The target is holo-[acyl-carrier-protein] synthase from Verrucomicrobiales bacterium, and the binder is a nanobody.

Target sequence: MIVGTGLDIIDVERVRAIHQRWGDRFLSRFLGDAEKAYFCAAADPAPGIAARFAAKEAVSKALGTGIGGRVGWHDIEIANEPSGRPNVTLQAGALEVLQELGGRQVLISLSHSQGQAAAMAVIEG

Starting binder sequence, numbered straight along the chain rather than by an antibody scheme: QVQLQESGGGLVQAGGSLRLSCAASGNDFEFVWFGWYRQAPGKEREFVAAILIGDRTNYADSVKGRFTISRDNAKNTVYLQMNSLKPEDTAVYYCASDFREYWGQGTQVTVSS

The two are predicted to dock like this:
Amino acid sequence: MIVGTGLDIIDVERVRAIHQRWGDRFLSRFLGDAEKAYFCAAADPAPGIAARFAAKEAVSKALGTGIGGRVGWHDIEIANEPSGRPNVTLQAGALEVLQELGGRQVLISLSHSQGQAAAMAVIEG
Amino acid sequence: QVQLQESGGGLVQAGGSLRLSCAASGNDFEFVWFGWYRQAPGKEREFVAAILIGDRTNYADSVKGRFTISRDNAKNTVYLQMNSLKPEDTAVYYCASDFREYWGQGTQVTVSS
């Protein structure tokens, strides 16, 4: 049973410009160390970084809260399986909200094209 | 380090308006999360509004349609326009950055009936 859905789209060039200006200070505001390490070898990390931002927003929308109240950026961790498939781990406020909704897991899909990064989230209960 | 300073609080009659300001230093507002929270005496601090990258906003249900969060990157300032104020909006209002990692000192808003 689907108990929540979320979708977000963000401009890759806006994310690139902020990342070029602020570097790690920008990334640390919404990514943990493991998440940041994923991009160290990328020739152009901006699309992937933008997709992660969009993914965390999409998850927060699927939870029904958005970012700021009960759910923060660091409550949502995105990692990649060896296959490259992304997965989501929730903690703290985000996990509490998931449990209140009767949700069992969060599934995400990420894509980017033509300067836009998009993410969707589905909460399965 | 982010340093935050709120201003614009005061006494206002029910139905009135106030605009709060939060001056920030050491940050780029385009990528930094900012939020407003409030705390009434004897109650827990509660979320009011947030503004994120791309000027995306989120509001508590109790203030939707009455409050508007915005920012001016040239002035490094975040605003909370509060309209149609009610006595239950009486609280100390706090500006927060980086998802509640940095807080200002607070500004008192008092709404008289």
């Amino acid at each position: 049973m689907i108990v929540g859905t979320g979708l977000d789209i963000i401009d890759v060039e806006r994310v690139r410009a902020i990342h070029q200006r602020w570097g790690d200070r920008f990334l640390s505001r919404f990514l943990g160390d493991a998440e940041k390490a994923y991009f160290c070898a990328a020739a152009d990390p901006a699309p992937g970084i933008a997709a992660r931002f969009a993914a965390k927003e999409a998850v927060s929308k699927a939870l029904g809260t958005g970012i700021g109240g009960r759910v923060g950026w660091h409550d949502i961790e995105i990692a990649n399986e060896p296959s490259g498939r992304p997965n989501v781990t929730l903690q703290a406020g985000a996990l509490e909200v998931l449990q209140e909704l009767g949700g069992r897991q969060v599934l995400i899909s990420l894509s980017h094209s033509q300067g836009q990064a998009a993410a969707m989230a589905v909460i399965e209960g | 380090q982010v340093q935050l300073q709120e201003s614009g609080g005061g006494l206002v009659q029910a139905g009135g308006s106030l605009r709060l300001s939060c001056a920030a230093s050491g940050n780029d507002f385009e990528f930094v999360w900012f939020g407003w929270y409030r705390q009434a005496p004897g109650k827990e601090r509660e979320f009011v509004a947030a503004i994120l990258i791309g000027d995306r906003t989120n509001y508590a249900d109790s203030v939707k349609g009455r409050f508007t969060i915005s920012r001016d990157n040239a002035k490094n300032t975040v605003y909370l326009q509060m309209n149609s104020l009610k006595p239950e909006d009486t609280a100390v209002y706090y500006c927060a950055s980086d998802f509640r990692e940095y807080w200002g000192q607070g500004t008192q808003v008092t709404v008289s009936s």

Structures and outcomes on this page are all computed: each outcome is a predicted change in binding, and none has been measured.

The first design took the starting binder and made two edits, N27Y in CDR1 and I53R in CDR2. Assuming the binder acquired both, the complex with the target was predicted to be far less stable. In the starting binder, N27 made only marginal contact with the target's W22 and R29. I53 did much more, sitting against the target's R14, I18, F26 and F53. With the edits in place the model settled on no reliable pose, so there are no new contacts to read. A likely reason is that R53 put a positive charge into a largely hydrophobic patch that also holds the target's R14. The edits were made together, so N27Y may have contributed. The running best remained the starting binder.

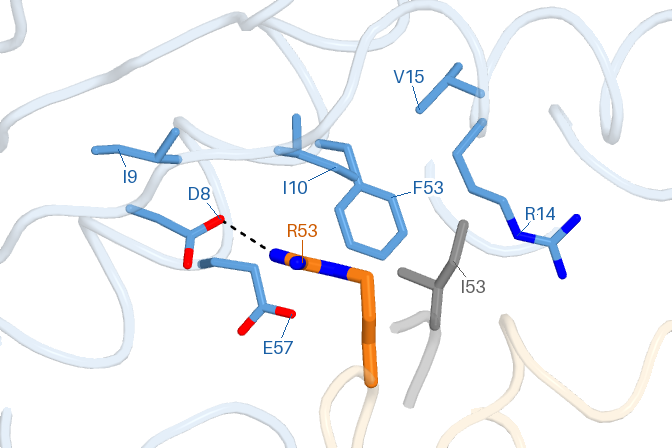
Close-up of I53R, with the old side chain in gray, the new one in orange and target residues, including R14, V15 and F53, in blue. In every panel, a dashed line is a polar contact in that particular model; some don't hold up in repeat predictions, and the text doesn't count them.

The next design paired F31H in CDR1 with F99Y in CDR3. Think of the pair as a neutral edit for predicted binding. F31 had packed on the target's I18. H31 kept that contact, added W22 and R29, and formed a hydrogen bond with R29. At the other site, F99 had rested on the target's G68, V71 and G72. Y99 stayed on all three and its side chain gained a hydrogen bond to the backbone of G69. On paper both positions gained contacts, yet no gain in binding was predicted, and the contacts do not say why. The running best was unchanged.

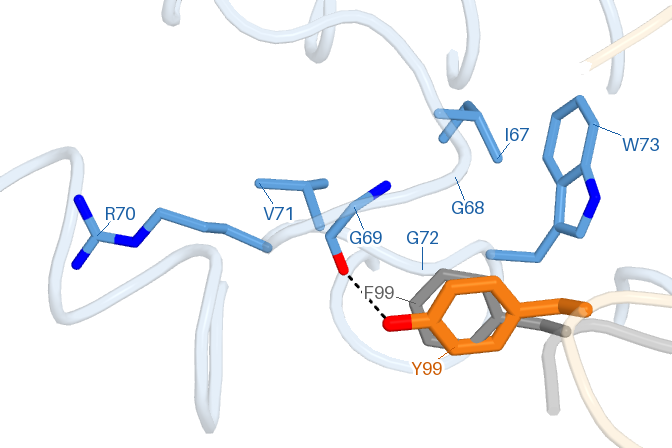
Close-up of F99Y near the target's G68, G69, V71 and G72.

Two CDR2 edits came next, R56Y and N58T. The R56Y, N58T variant of this binder was predicted to be a far weaker binder than the running best. R56 had been one of the busiest residues in the interface: it formed salt bridges with the target's D8 and E57, its side chain hydrogen-bonded to the backbone of I9, and it packed on I10 and E57. N58 had used its side chain to hydrogen-bond to the backbone of T65 and I67, and had packed on G66. The model could not place the edited binder with any confidence. Tyrosine carries no positive charge to pair with D8 and E57, which probably accounts for part of the loss, but the share due to N58T is unknown. Neither edit was kept.

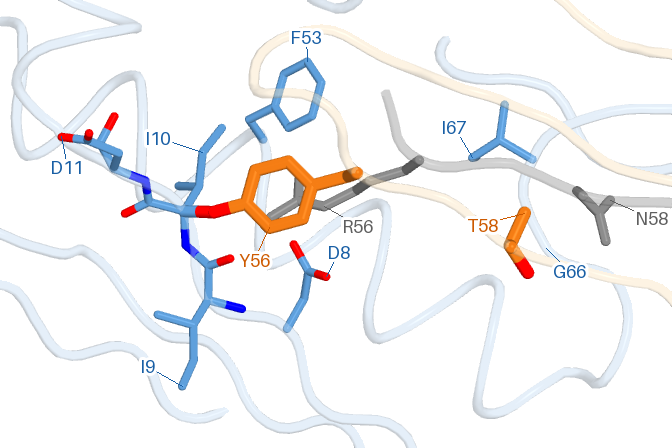
Close-up of R56Y and N58T, with the target's D8, I9, F53, G66 and I67 among the residues drawn.

The same arginine was then edited alone, as R56K. Annotation for the binder: R56K makes it bind the target no differently, by prediction. K56 kept the salt bridge with the target's D8, the side-chain hydrogen bond to the backbone of I9 and the packing on I10. What it gave up was E57, both the salt bridge and the packing. The likely lesson is that a positive charge facing D8 was enough to hold binding level here, even without the second bridge. The running best kept its arginine.

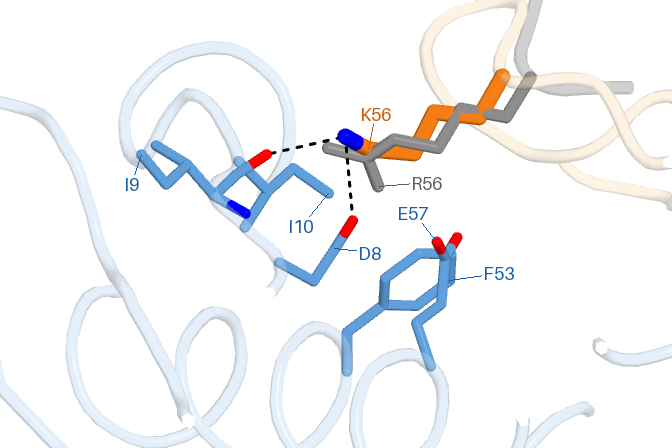
Close-up of R56K beside the target's D8, I9, I10 and E57.

D28M in CDR1 and A50G in CDR2 were tried together. The pair was predicted to be highly unfavorable for binding. D28 had formed a salt bridge with the target's R21 and packed on W22, while A50 had only grazed I67. No trustworthy pose came out for the edited binder. Methionine cannot replace the salt bridge, but the contacts at these two positions were modest, and they do not readily explain so large a drop. Nor can the effects of the two edits be told apart. The running best was still the starting binder.

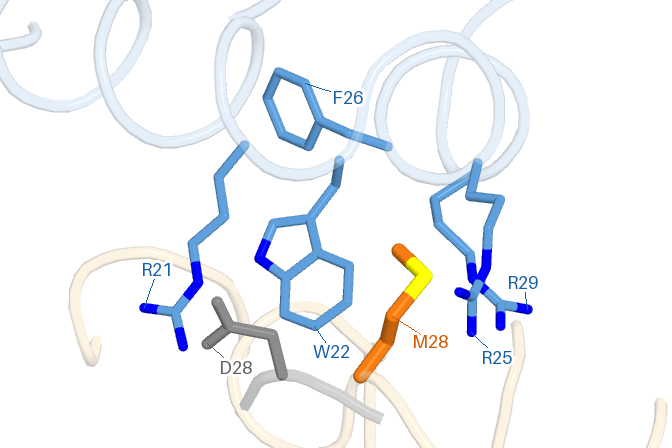
Close-up of D28M near the target's R21, W22, R25 and R29.

The following design changed two CDR1 residues, D28E and F31L. Assuming the binder acquired them, the complex with the target was predicted to be as stable as before. E28 still packed on the target's W22, added R25, and exchanged the bridge to R21 for salt bridges with R25 and R29. L31 left I18 and packed on W22, R25, F26 and R29. Both edits were conservative, one acid for another and one hydrophobic side chain for another, which probably explains the level result. The running best did not change.

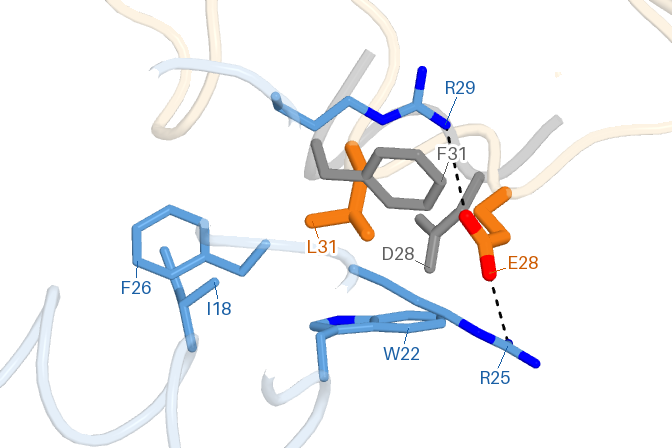
Close-up of F31L and D28E, with the old binder laid onto the new pose and the target's I18, W22, R25, F26 and R29 drawn.

F99Y then returned on its own. Think of F99Y as an upgrade to binding, as far as the model can tell. F99 had packed on the target's G68, V71 and G72; Y99 was placed on I67, G72 and W73 instead. The neighboring D98 of the binder also gained a salt bridge with the target's R25. Tyrosine keeps the aromatic ring and adds a polar group, and that mix may suit this loop, with the new bridge perhaps helping. Since F99Y with F31H had come out level, F31H probably took back what F99Y gave. F99Y was carried forward, and the running best now had Y99.

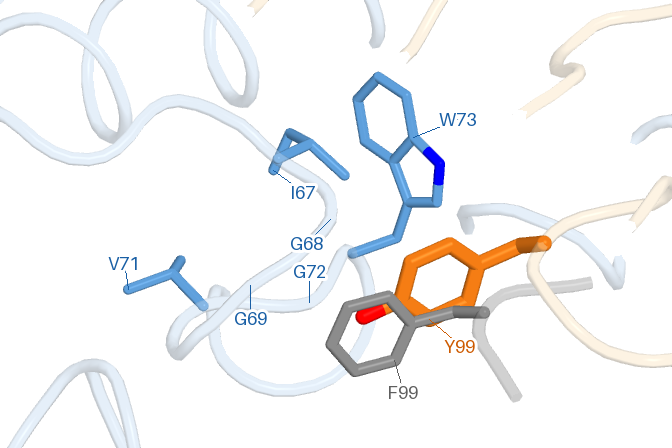
Close-up of F99Y with the target's I67, G72 and W73 among the residues drawn.

On that background, the next design made two CDR1 edits, F31K and W33Q. The F31K, W33Q variant of this binder was predicted to be far weaker than the running best. F31 had packed on the target's W22, R25, F26 and R29. K31 kept only W22 and brought a positive charge close to R25 and R29. W33 had lightly touched I67, G68 and W73; Q33 packed on W73 and hydrogen-bonded to it. The whole pose shifted, and the binder's D28, V32 and I53 lost their contacts with W22, F26 and R14 respectively. Repulsion between K31 and the two arginines is the likeliest cause, though W33Q was never tested alone. Both edits were dropped.

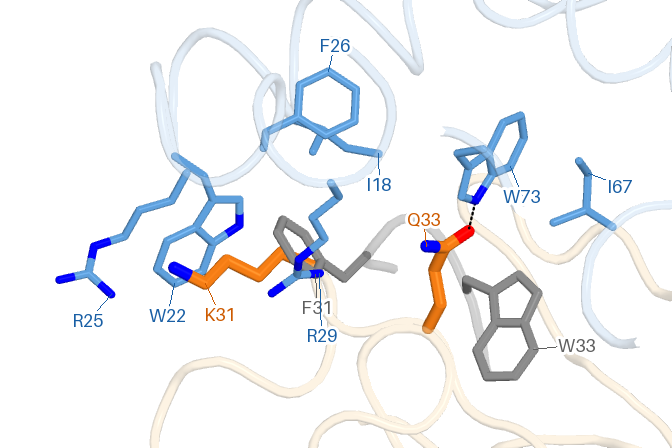
Close-up of F31K and W33Q, with the target's W22, R25, R29 and W73 among the residues drawn.

Position 31 was edited again, this time alone, as F31T. Annotation for the binder: F31T makes it bind the target no differently, by prediction. T31 packed on the target's W22 and F26 and hydrogen-bonded to R29, a smaller footprint than that of F31. Around it, N27 packed on W22, D28 formed a salt bridge with R29, and E30 hydrogen-bonded to W22. Against that, V32 lost F26, and I53 lost R14 and I18. The gains and losses may simply have balanced. The running best kept F31.

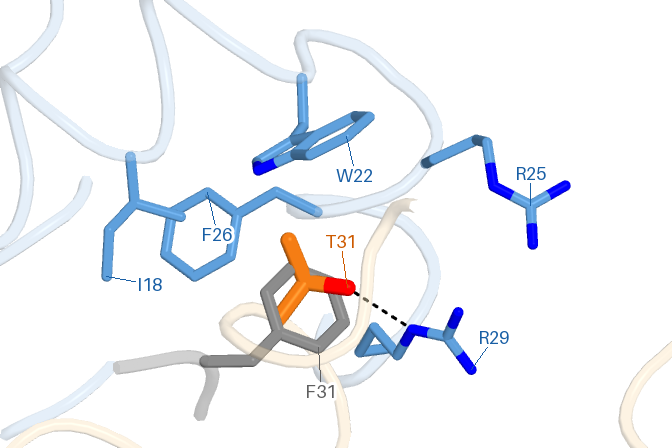
Close-up of F31T near the target's W22, F26 and R29.

The next design combined E30D in CDR1 with I53F in CDR2. The pair was predicted to be favorable for binding. E30 had formed a salt bridge with the target's R14, which D30 lost, leaving it only a light touch on R21. I53 had packed on R14, I18 and F53 of the target. The binder's new F53 covered those three plus I10 and F26, and its backbone hydrogen-bonded to R14. Elsewhere, V32 lost F26 and R56 lost I10. The larger aromatic side chain probably filled this hydrophobic patch better, but the edits were not separated, so E30D may also have played a part. Both were carried forward.

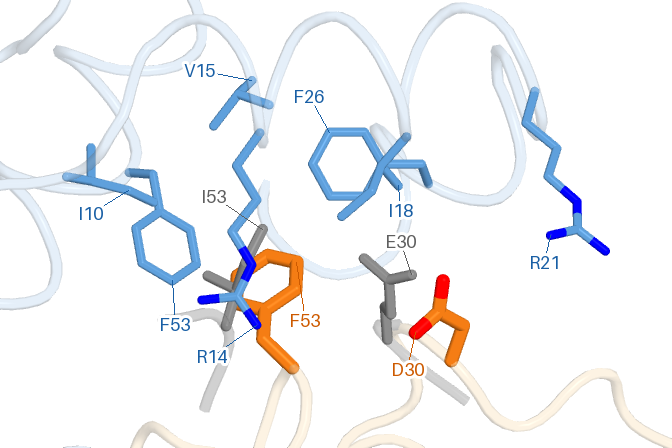
Close-up of I53F and E30D, with the target's I10, R14, I18, R21 and F53 among the residues drawn.

D28S in CDR1 and L52I in CDR2 followed. Assuming the binder acquired both, the complex with the target was predicted to be as stable as before. D28 had been packing on the target's W22, and S28 held no lasting contact. L52 had packed on the target's F53 and W73; I52 kept F53 only. R56 regained I10, while D98 lost its salt bridge with R29. By contacts alone this looks like a net loss, so the level result is not explained by them. It does suggest that an acid at position 28 is not always essential. The running best stayed as it was.

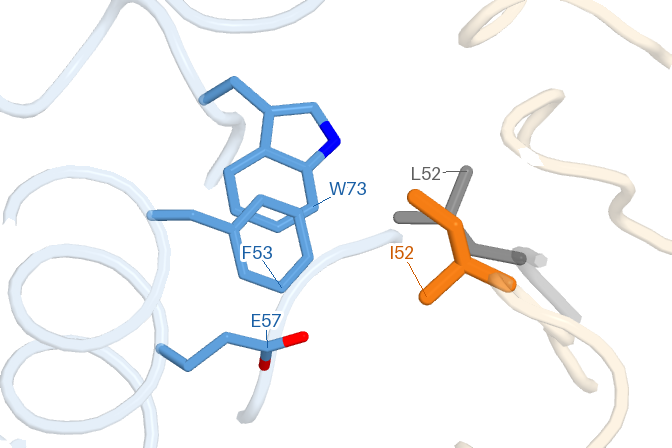
Close-up of L52I near the target's F53, E57 and W73.

A single CDR2 edit, L52F, came next. Think of L52F, on this background, as a downgrade to predicted binding. F52 packed on the same two target residues as L52 had, F53 and W73. R56 gained contact with I10, and the binder's F53 lost its backbone hydrogen bond to R14. Those changes are small, and they give no clear reason for the drop. The running best kept L52.

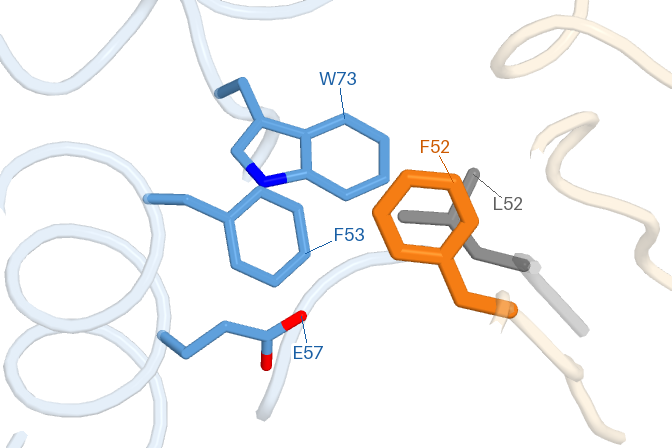
Close-up of L52F beside the target's F53, E57 and W73.

V32L, in CDR1, was also tried alone. The V32L variant of this binder was predicted to be weaker than the running best. V32 had no lasting contact with the target, and L32 reached R29 only lightly. The neighbors moved more: W33 gained W73, the binder's F53 gained V15 and R56 gained I10, while D28 lost W22, L52 lost the target's F53, and the binder's F53 lost its backbone hydrogen bond to R14. That is a mixed exchange, and it does not settle why binding was predicted to fall. V32 stayed.

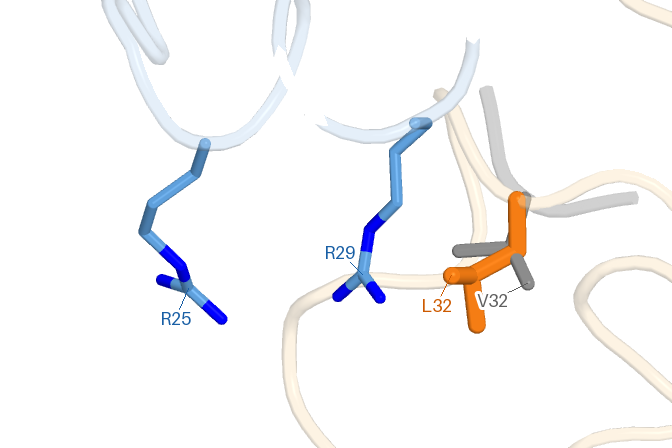
Close-up of V32L near the target's R25 and R29.

V32L was then combined with W33F, its neighbor in CDR1. Annotation for the binder: V32L with W33F makes it bind the target no differently, by prediction. L32 now packed properly on the target's R29. W33 had sat on G68, and F33 moved to R29 and W73. The binder's F53 gained V15, R56 gained I10, and the side chain of Y99 hydrogen-bonded to the backbone of G69, while Y99 lost I67 and the backbone hydrogen bond from F53 to R14 went. Because V32L alone had been predicted to weaken binding, W33F seems to have made up for it in this pair. The running best was unchanged.

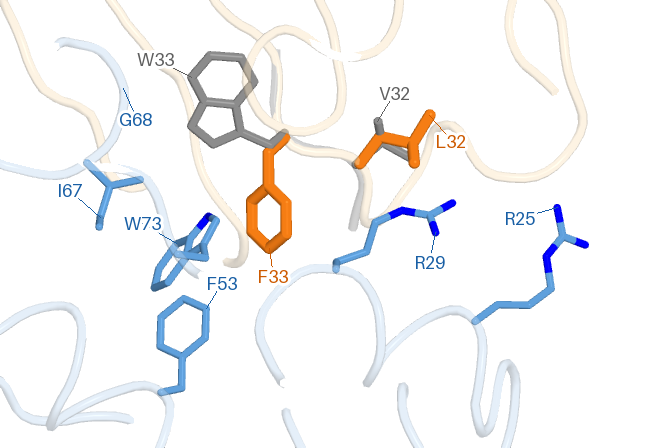
Close-up of W33F and V32L, with the target's R29, G68 and W73 among the residues drawn.

Two CDR2 edits, L52D and R56S, were tried next. Together they were predicted to be unfavorable for binding. L52 had packed on the target's F53 and W73, whereas D52 sat against E57, with two negative charges close together. R56 had held salt bridges with D8 and E57 and packed on the target's F53; S56 merely brushed K61. The pair added a negative charge and removed a positive one beside an acidic part of the target, which is a likely reason for the loss, though the edits cannot be ranked. Neither was kept.

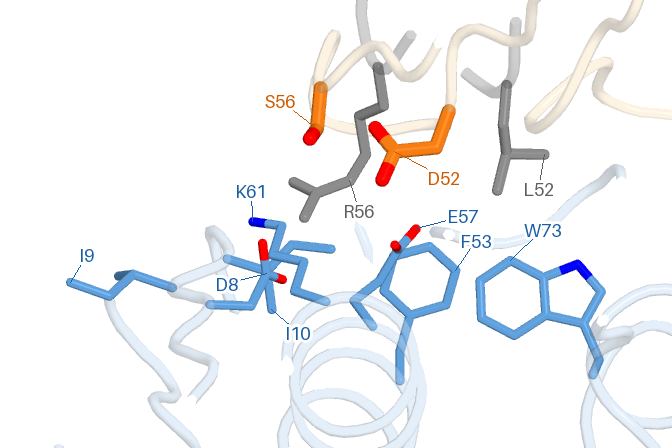
Close-up of R56S and L52D, with the target's D8, E57, K61 and W73 among the residues drawn.

In CDR3, R100G was tried alone. Assuming the binder acquired R100G, the complex with the target was predicted to be less stable. The side chain of R100 had hydrogen-bonded to the backbone of the target's G69. Glycine has no side chain to do this, and G100 held no lasting contact; nearby, Y99 lost I67. The missing hydrogen bond is the simplest explanation. The running best kept R100.

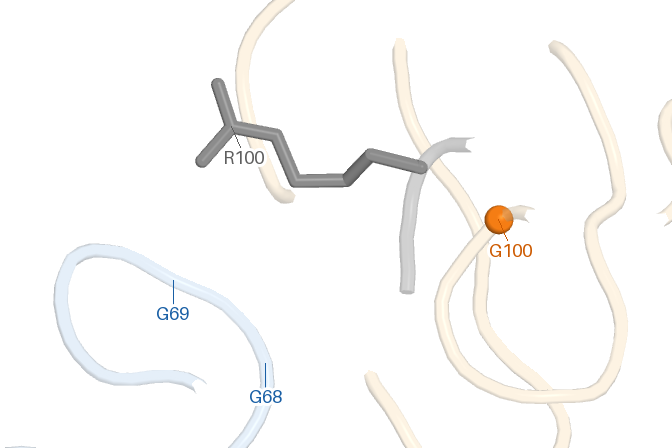
Close-up of R100G near the target's G68 and G69.

The next design joined V32R in CDR1 to Y99V in CDR3. Think of the pair as a downgrade to predicted binding. R32 packed on the target's R29, but this put its positive charge near both R25 and R29. Y99 had packed on I67 and W73; the smaller V99 touched G68 instead. W33 picked up R29, F30 and F53 of the target, while L52 lost that same F53 and the binder's F53 lost its backbone hydrogen bond to R14. Charge repulsion at 32 and the loss of the aromatic ring at 99 could each have contributed. Both edits were set aside.

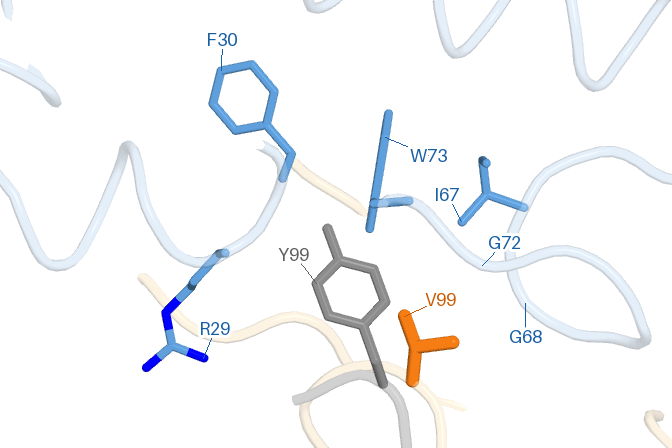
Close-up of Y99V, with the target's I67, G68 and W73 among the residues drawn.

R56L in CDR2 and Y99L in CDR3 were then made together. The R56L, Y99L variant of this binder was predicted to be far weaker than the running best. R56 had bridged the target's D8 and E57 and packed on F53, and Y99 had packed on I67 and W73. The model found no dependable pose for the edited binder. Leucine leaves the two acids without a partner, a probable cause, but Y99L also removed an aromatic ring and its share is unknown. The running best kept R56 and Y99.

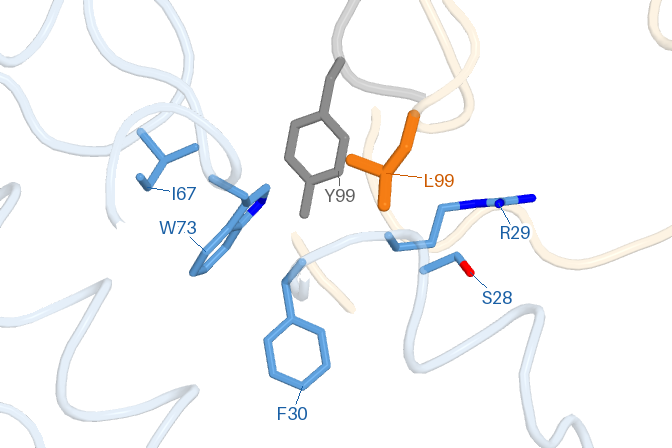
Close-up of Y99L, with the variant laid onto the earlier design's pose and the target's R29, F30, I67 and W73 among the residues drawn.

W33F in CDR1 and L52F in CDR2 were combined in the next design. Annotation for the binder: W33F with L52F makes it bind the target better, by prediction. W33 had packed on the target's G68, and F33 packed on both I67 and G68. L52 had packed on F53 and W73; F52 kept W73, left F53, and took up E57 and I67. In CDR1, N27 gained W22, and D28 gained packing on R25 and a salt bridge with R29. The binder's F53 lost its backbone hydrogen bond to R14, and Y99 lost I67. L52F alone had been predicted to weaken binding, so its value here seems to depend on W33F. Perhaps the smaller ring at 33 left room for the larger one at 52. W33F was never tried alone on this background. Both edits were carried forward.

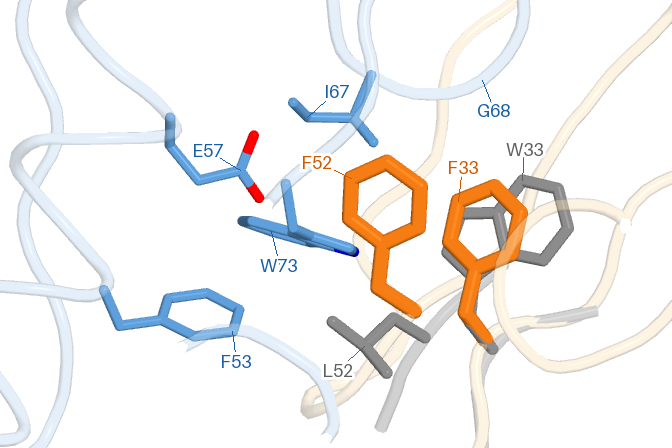
Close-up of L52F and W33F, with the target's E57, I67, G68 and W73 among the residues drawn.

That design was the overall best. It carries E30D, W33F, L52F, I53F and F99Y, and it was predicted to bind far better than the starting binder.

Best binder sequence: QVQLQESGGGLVQAGGSLRLSCAASGNDFDFVFFGWYRQAPGKEREFVAAIFFGDRTNYADSVKGRFTISRDNAKNTVYLQMNSLKPEDTAVYYCASDYREYWGQGTQVTVSS

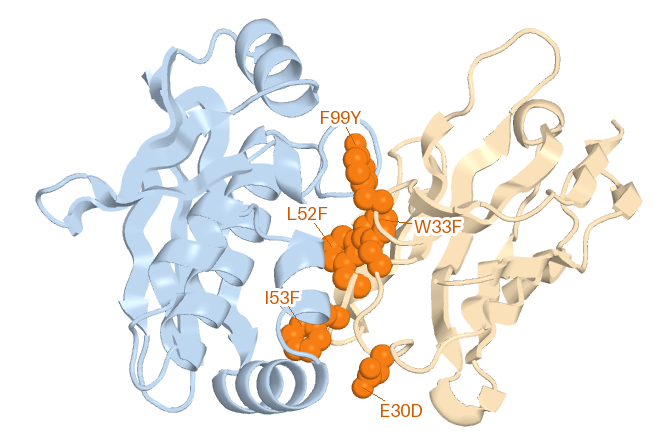
The whole final complex, with the target in pale blue, the binder in pale orange and the side chains that differ from the start shown as orange spheres.

The predictions favor a binder that meets this target with a positive charge at 56, hydrophobic bulk at 53 and an aromatic ring at 99. At 56, arginine bridges the target's D8 and E57, and lysine served equally well; tyrosine, serine and leucine all appeared in designs predicted to be weaker, though always beside a second edit. At 53, phenylalanine lies among the target's I10, R14, V15, I18 and F53. It arrived with E30D, so its credit is shared, and arginine there is best avoided. At 99, tyrosine was favored over phenylalanine in a direct test, while valine and leucine came only in weaker pairs.

Positions 33 and 52 are best considered together: phenylalanine at both was favored, phenylalanine at 52 beside W33 was not, and an acid at 52 would face the target's E57. Position 31 is forgiving, since leucine, threonine and histidine all held level in some design, but lysine there, close to R25 and R29, is a poor prospect. The same arginines argue against arginine at 32, where valine was also favored over leucine. An acid at 28 can bridge them, and glutamate held level alongside F31L; serine did too, alongside L52I, so the need for a charge is uncertain. R100 is worth keeping for its hydrogen bond to the backbone of G69. D98, which bridges R29, was never edited, and N58, which hydrogen-bonds to the backbone of T65 and I67, was edited only together with R56, so keeping both is a cautious choice rather than a tested one.